# Shaping a nanobody against a phosphopantetheinyl transferase domain protein

The target, a 4'-phosphopantetheinyl transferase domain-containing protein from a Crocinitomicaceae bacterium: MPLIQFIDKSKFNIGIWKIANHEYNPEFSRVLHPCYHADLDAYKNNFRKIQIHATKLLFEQLAPGDELYLEDDKPFIRGNEKFVSVAHTQNLVAMIIAKYPCGIDIESTKRDATQIKHKFLNDDDFTSGKSNKKLIQNWCSKEVLFKINGRKDIHFKEHLTIKKNGEFFSGYCEHPEIKFNSTIKVLNFESYFLAFNINYREEVNVIV

The starting binder, a 112-residue nanobody: EVQLVESGGGLVQAGGSLRLSCVASGIDVEKASLAWYRQPPGNERDWVATINPRSKTYADSVKGRFTVSRDNAKNTLYLQMNSLEPEDTATYYCWDFYDDIWGQGTLVTVSS

Predicted complex (target, then binder):
Amino acid sequence: MPLIQFIDKSKFNIGIWKIANHEYNPEFSRVLHPCYHADLDAYKNNFRKIQIHATKLLFEQLAPGDELYLEDDKPFIRGNEKFVSVAHTQNLVAMIIAKYPCGIDIESTKRDATQIKHKFLNDDDFTSGKSNKKLIQNWCSKEVLFKINGRKDIHFKEHLTIKKNGEFFSGYCEHPEIKFNSTIKVLNFESYFLAFNINYREEVNVIV
Amino acid sequence: EVQLVESGGGLVQAGGSLRLSCVASGIDVEKASLAWYRQPPGNERDWVATINPRSKTYADSVKGRFTVSRDNAKNTLYLQMNSLEPEDTATYYCWDFYDDIWGQGTLVTVSS
């Protein structure tokens, strides 16, 4: 199971790990710090165990010396000003670690989003277009925004808007309790889109 | 502007060796995450190898036979291919992951 892609920038790094087989490998468990073993043992599905194991190995590559912990299947970095987000699709695990609130998503370009576009698009979503590829780009960008905060009452259609910004996208969250924006980069490689934010800007409400 | 140009492809007999080059401009090869992909005739592109500041990684199908390297002074990425097999026949591409820039490719044909 190798690390196939890595990005190292001043404010963030990203890795993509390719899962080469579907079987649990006990040797992978032995290279992890013992604090991770309980997380692996909590799952019955062997494929899910392999995904979590790959996630922890990827974390050790991206943030050596830091401690990843899981809370309700969500990753966090202990006692640190760093942020983490993880995404899975098919046989890939993608991770971003950043000095700012961050999200990452990875989606097949062959996925059919046309049947669900009414659930996530609003009238302010510009340049997402009608093509399936543009719909997936919008969807994975909204997944990034959602993962930055993770409130269960954030709705893709109502609260999230994606706009074209040259070679990037501008993402906006306008939830009553939380307002922010981010610049989102979407990469197309093989048959996947990889989306992640490169910054985070909390919008401040001024009380007069 | 980022540009990548591959060269070094050609016809080689099985068991032979080739060295591919990817000359980069607009990025610093020393700091970049760069990869080799290959596209066999009639198939999708497959990952071959990645090099970044921290590591080198290889697909299982080429591990032990192929070596990725770079020359920072020439801003060039290399793929040394040894013990070539007919199944290695493909167009080989270098790729800058972050900028999503592909080279134009160089054809490698391995005859039996």

The site is largely made of strands, including target I4 to K9 and K185 to F189. Binder CDR1 and CDR2 meet the target's N-terminal stretch, while CDR3 reaches a mostly hydrophobic patch around target I7, L187 and F196. Numbering is sequential along each chain, not by an antibody scheme.

All structures and outcomes here are computed, and only experiments could confirm them. Each variant is compared with the baseline, the best design so far.

## 1. T57->L

Q: Binder T57, in CDR2, packs against target L3 and hydrogen-bonds to its backbone. Does T57->L improve binding, or is it a liability?

A: It improves predicted binding and becomes the baseline. L57 packs on target I4, while binder R54 and S55 take over contact with target L3. Pairing aliphatic side chains plausibly outweighs the hydrogen bonds that binder S33 and T50 lose.

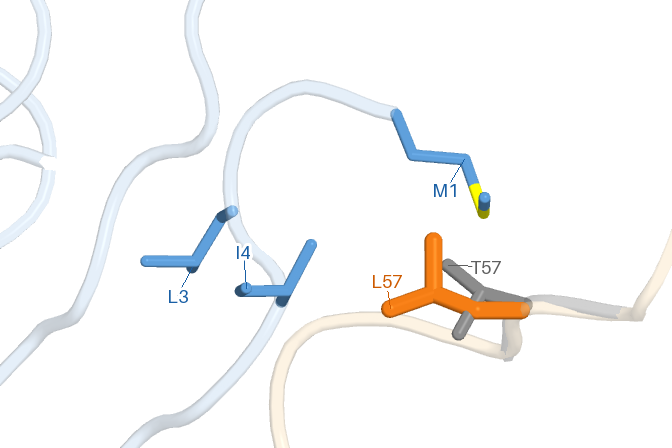
T57->L near target M1, L3 and I4, with the old binder overlaid on the new pose (old side chain gray, new orange, target blue). The close-ups each come from a single predicted structure, whose polar contacts are dashed; the text counts only contacts that most of the models share.

## 2. P53->T/Y98->L/D100->E

Q: Binder P53 touches target F6, and D100 has no steady partner. Binder Y98, in CDR3, packs against target I7, K9, F12, K185 and F196. Weaker or stronger with these changes?

A: Far weaker, by prediction, with no reliable pose. Leucine may cover too little of the patch under Y98, though the changes cannot be separated.

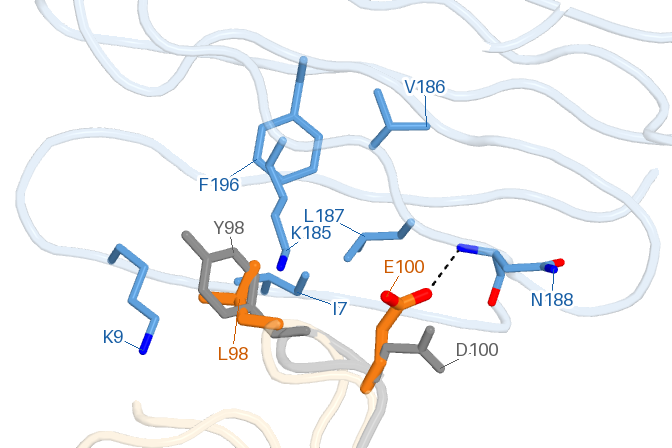
Y98->L/D100->E near target I7, K9, K185, L187 and F196.

## 3. L57->A/Y58->R/Y98->I

Q: Binder L57 rests on target I4, Y58 makes no lasting contact, and Y98 covers its patch. Is binding enhanced by this variant?

A: No, predicted binding is greatly diminished, and the placement is uncertain. Shrinking hydrophobic side chains in both CDR2 and CDR3 may remove too much packing.

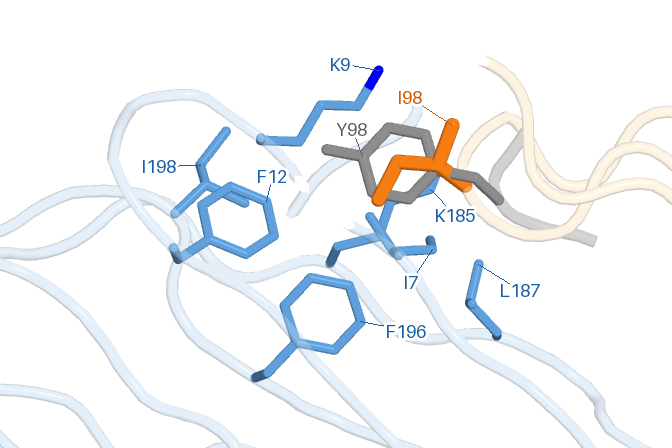
Y98->I near target I7, K9, F12 and F196.

## 4. Y98->W

Q: Besides packing on the patch, binder Y98 hydrogen-bonds through its backbone to target K185. Does tryptophan help, or is it a liability?

A: It's a predicted liability here. W98 keeps that bond and most of the packing but misses target I7, and binder R54 loses target L3 and Q61. In this setting, the larger ring may shift how the binder sits.

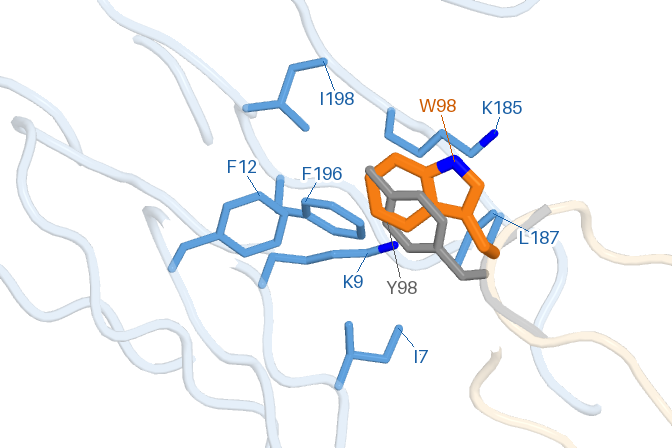
Y98->W near target I7, K9, F12, K185 and F196.

## 5. A32->S/P53->K/S55->G

Q: Binder A32 has no steady contact, P53 touches target F6, and S55 hydrogen-bonds to the backbone of target L3. Is this variant weaker or stronger?

A: Weaker, as modelled. K53 forms a salt bridge with target D8, but S32 and G55 hold nothing. Trading proline and serine for lysine and glycine may loosen CDR2 more than the charge pair repays.

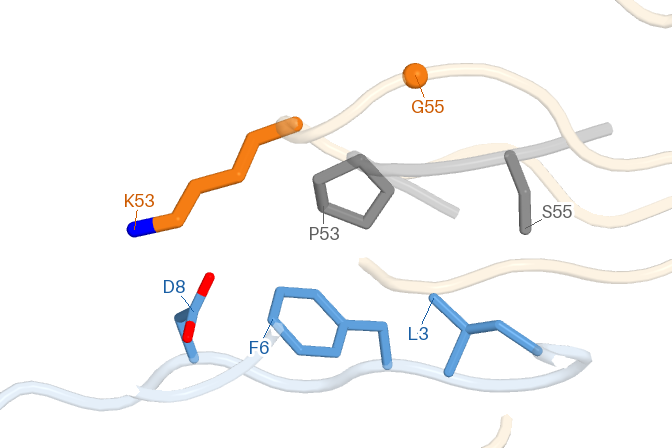
P53->K/S55->G near target L3, F6 and D8.

## 6. L57->F

Q: Binder L57 packs against target I4. Is binding enhanced by phenylalanine here?

A: No, it is predicted to fall sharply. F57 lies on target L3 instead, and binder R54 and S55 lose their hold on that residue. The rigid ring seems to displace its neighbors.

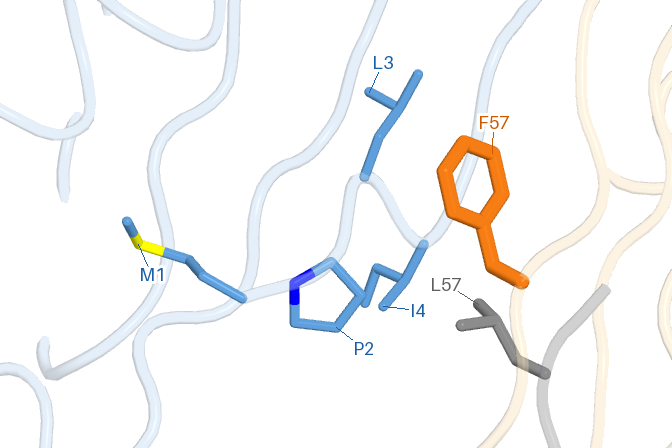
L57->F near target M1, P2, L3 and I4.

## 7. S33->T/S55->A/D100->T

Q: Binder S33, in CDR1, hydrogen-bonds to target Q5, and S55 to the backbone of target L3; D100 is unengaged. Is this variant an improvement or a liability?

A: A severe predicted liability, with no dependable pose. Alanine lacks serine's hydroxyl, and threonine may crowd position 33, but neither is tested alone.

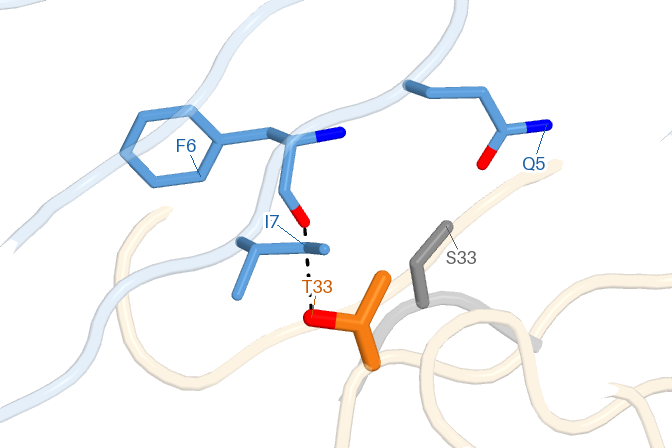
S33->T near target Q5, F6 and I7.

## 8. Y58->L/F97->N/Y98->S

Q: Binder F97 packs against target Q5, I7, L187, F189 and L194, with Y98 on the adjoining patch and Y58 uninvolved. Weaker or stronger after these changes?

A: Much weaker in the model, which cannot place the binder confidently. Small polar side chains are probably poor substitutes for rings on this greasy surface.

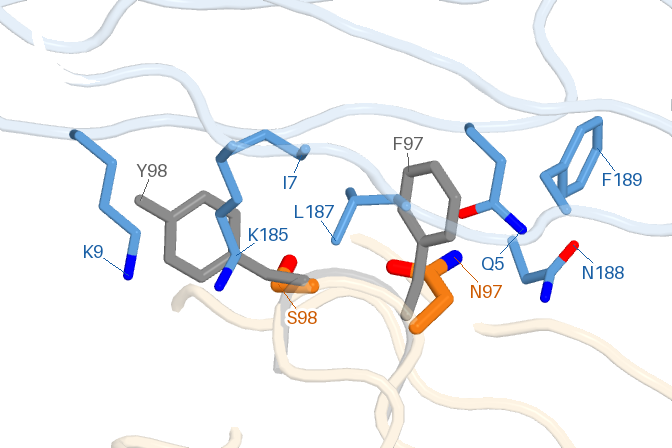
F97->N/Y98->S overlaid on the baseline's pose, near target I7, K185, L187 and F189.

## 9. S33->L/S55->V/F97->H

Q: Binder S33 and S55 hydrogen-bond to target Q5 and L3, respectively, and F97 sits among hydrophobic target residues. Is binding enhanced by this variant?

A: No, computed binding drops steeply and no convincing pose emerges. Removing the hydroxyls while putting a polar ring in a nonpolar place may mismatch both regions.

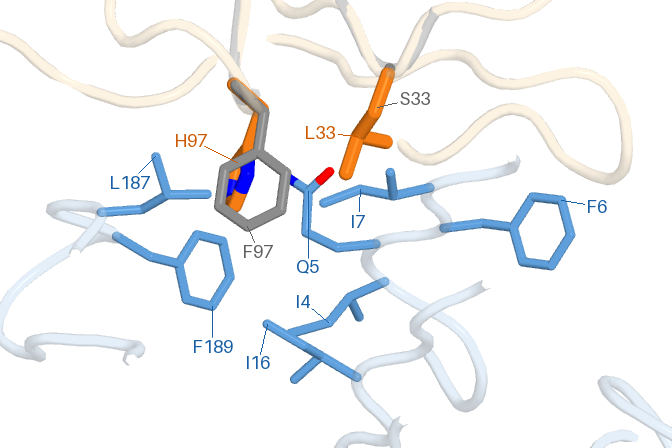
S33->L/F97->H overlaid on the baseline's pose, near target Q5, F6, I7 and F189.

## 10. T50->H/N52->H/L57->R

Q: In CDR2, binder T50 grazes target I4 and Q5, N52 packs on target F6, and L57 on target I4. Do these changes help or hurt?

A: They hurt predicted binding badly, leaving the pose unresolved. Bulkier polar or charged groups may fit poorly along this largely hydrophobic strand.

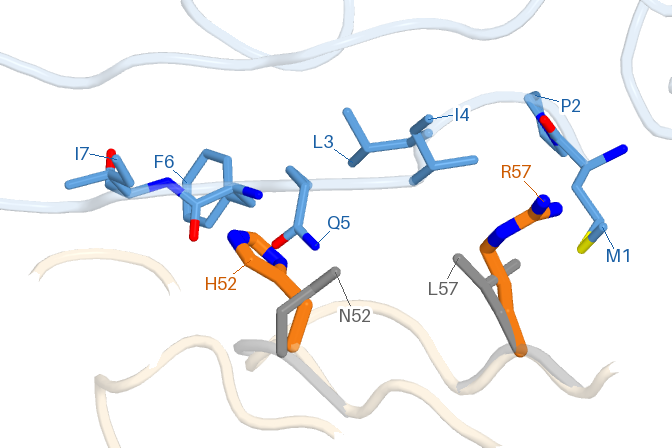
N52->H/L57->R overlaid on the baseline's pose, near target L3, I4 and F6.

## 11. L57->Y

Q: Binder L57 still rests against target I4. Weaker or stronger with tyrosine?

A: Far weaker, by prediction. Like phenylalanine, Y57 moves to target L3, which binder R54 and S55 lose. New hydrogen bonds from binder S33 and Y37 do not compensate, suggesting that this position suits leucine's shape better than a ring.

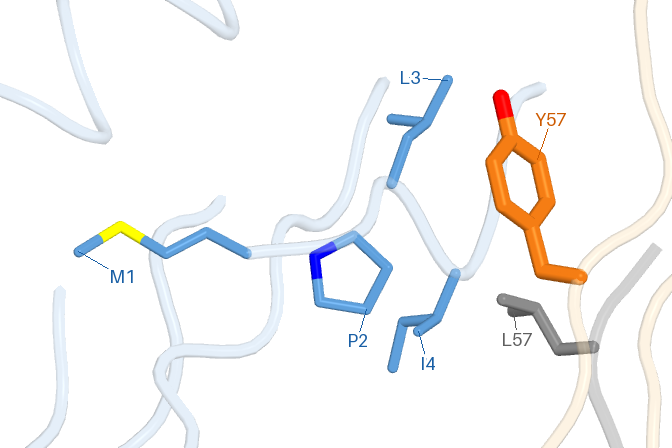
L57->Y near target M1, P2, L3 and I4.

## 12. D100->Q

Q: Binder D100, in CDR3, has no steady contact with the target. Is binding enhanced by D100->Q?

A: Yes, predicted binding is enhanced, and this becomes the baseline. Q100 packs against target L187 and N188 and hydrogen-bonds to the N188 backbone. Glutamine is longer, uncharged and able to donate hydrogen bonds, which likely suits this strand.

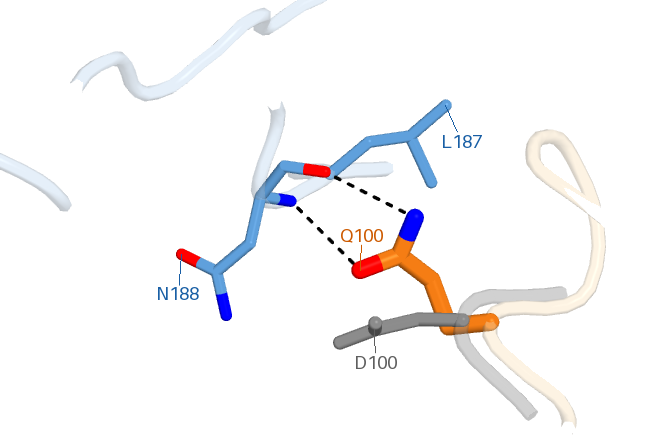
D100->Q near target L187 and N188.

## 13. N52->V/F97->L/Y98->F

Q: Binder N52 touches target F6, while F97 and Y98 cover the hydrophobic surface around target I7. Does this variant improve binding, or is it a liability?

A: It's a major liability in the model. V52 and F98 keep their predecessors' contacts, but L97 misses target F189 and L194, and binder R54 loses target L3, F6 and Q61. The missing ring at 97 is a plausible cause, though not isolated.

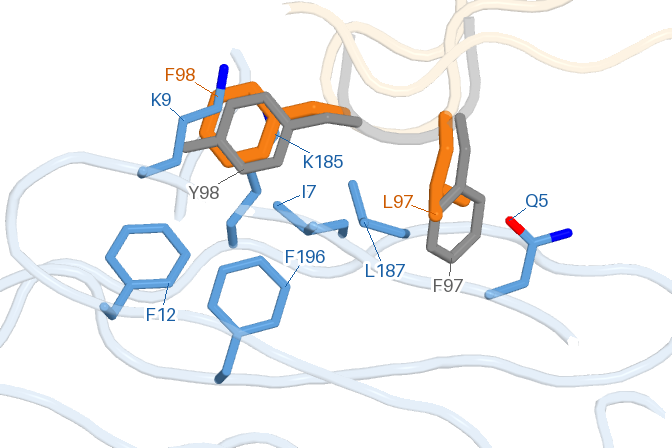
F97->L/Y98->F near target Q5, I7, F12, L187 and F196.

## 14. N52->T/S55->F/Y98->W

Q: Binder N52 packs on target F6, S55 hydrogen-bonds to the backbone of target L3, and Y98 covers its usual patch. Weaker or stronger with these changes?

A: Stronger, by prediction, and all are carried into the baseline. T52 stays on target F6, F55 packs against target L3, F6 and Q61, and W98 covers the whole patch, including target I7. Binder S33 and T50 regain hydrogen bonds to the target backbone. Since Y98->W alone hurt an earlier baseline, the added CDR2 packing may drive the gain, but no variant isolates it.

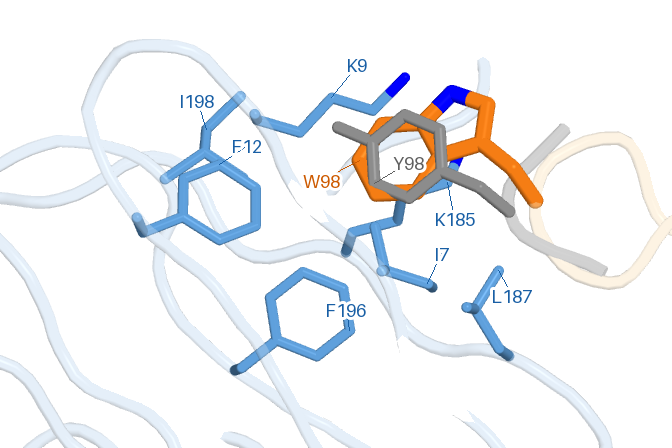
Y98->W near target I7, K9, F12, K185 and F196.

## 15. K56->T

Q: Binder K56, in CDR2, has no lasting target contact. Is binding enhanced by K56->T?

A: No, predicted binding is essentially unaltered, and the baseline keeps K56. T56 finds no partner either, which probably explains the indifference.

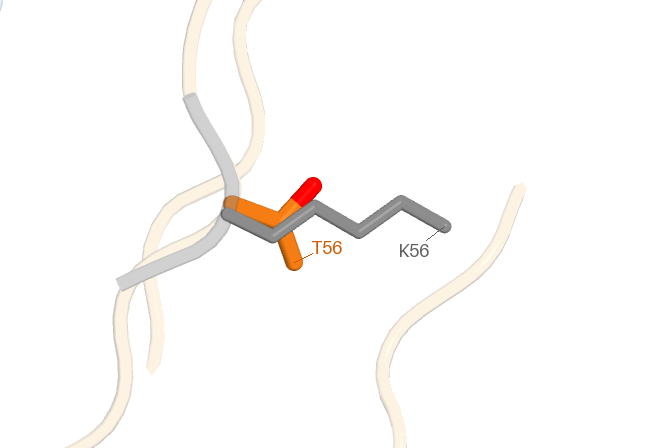
K56->T, with no target residue close enough to draw.

## 16. S33->I/T50->S/L57->E

Q: Binder S33 hydrogen-bonds to target Q5 and the F6 backbone, T50 bonds to the target I4 backbone, and L57 packs on target L3 and I4. Is this variant an improvement or a liability?

A: A large predicted liability, without a trustworthy pose. Isoleucine cannot make serine's side-chain bonds, and glutamate brings charge to a hydrophobic contact; either could contribute.

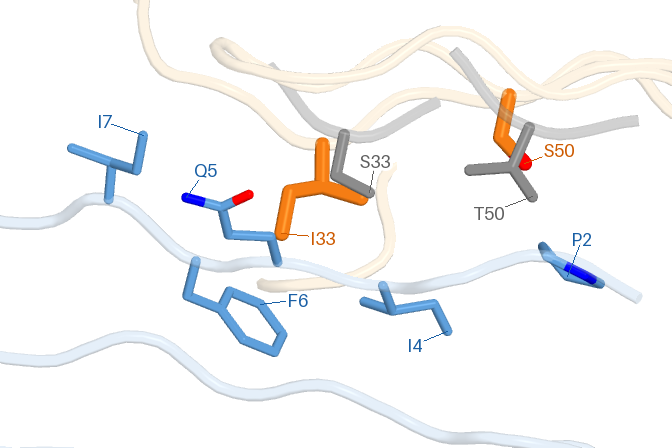
S33->I/T50->S near target I4, Q5 and F6.

## 17. A35->Q

Q: Binder A35, in CDR1, only brushes target Q5. Weaker or stronger with glutamine?

A: Weaker, as computed. Q35 makes hardly any contact either. Binder F55 gains target Q5, but binder S33 and T50 lose their bonds to the target backbone and W47 leaves target I4. The extra bulk may nudge the binder off the strand.

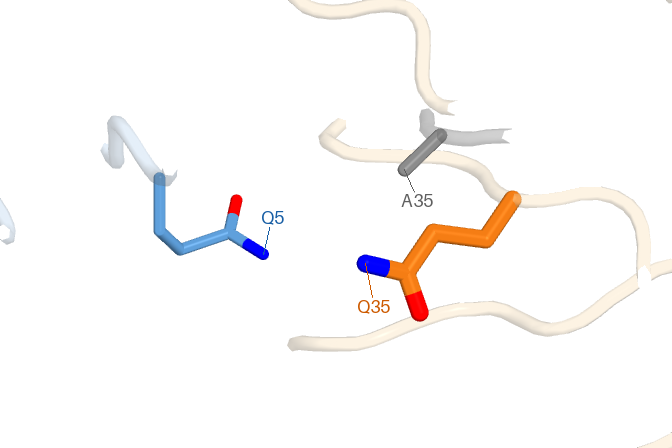
A35->Q near target Q5.

## What the target wants

The best design is variant 14, carrying N52->T/S55->F/T57->L/Y98->W/D100->Q: EVQLVESGGGLVQAGGSLRLSCVASGIDVEKASLAWYRQPPGNERDWVATITPRFKLYADSVKGRFTVSRDNAKNTLYLQMNSLEPEDTATYYCWDFWDQIWGQGTLVTVSS

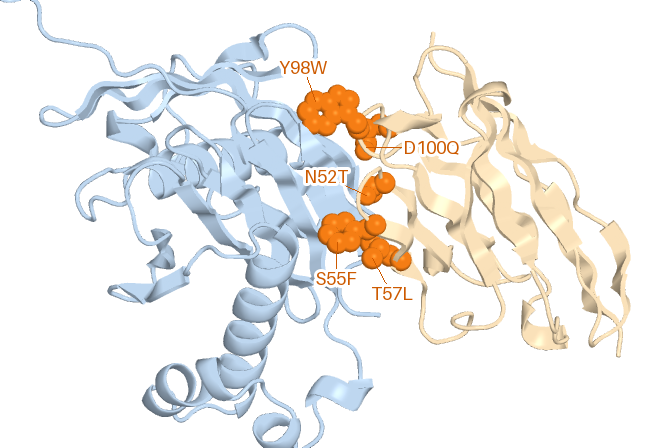
The whole final complex, with the target pale blue, the binder pale orange and the changed side chains as orange spheres.

Its interface is confidently modelled, and its predicted binding is far better than the starting binder's.

In CDR3, the predictions favor aromatic rings at binder 97 and 98: phenylalanine against target I7, L187, F189 and L194, and tyrosine or, depending on context, tryptophan against target F12 and F196. Binder W95 adds packing on target F189, and glutamine at 100 reaches the target N188 backbone.

Along the target's N-terminal stretch, they favor leucine at binder 57 and small hydroxyl side chains at 33 and 50 for hydrogen bonding. Binder T52 and F55, favored only together with W98, join R54 around target F6.

They disfavor aromatic rings at 57 and glutamine's bulk at 35. Less certainly, since the changes came in groups, they warn against losing the rings at 97 or 98, enlarging S33, or putting a charge at 57.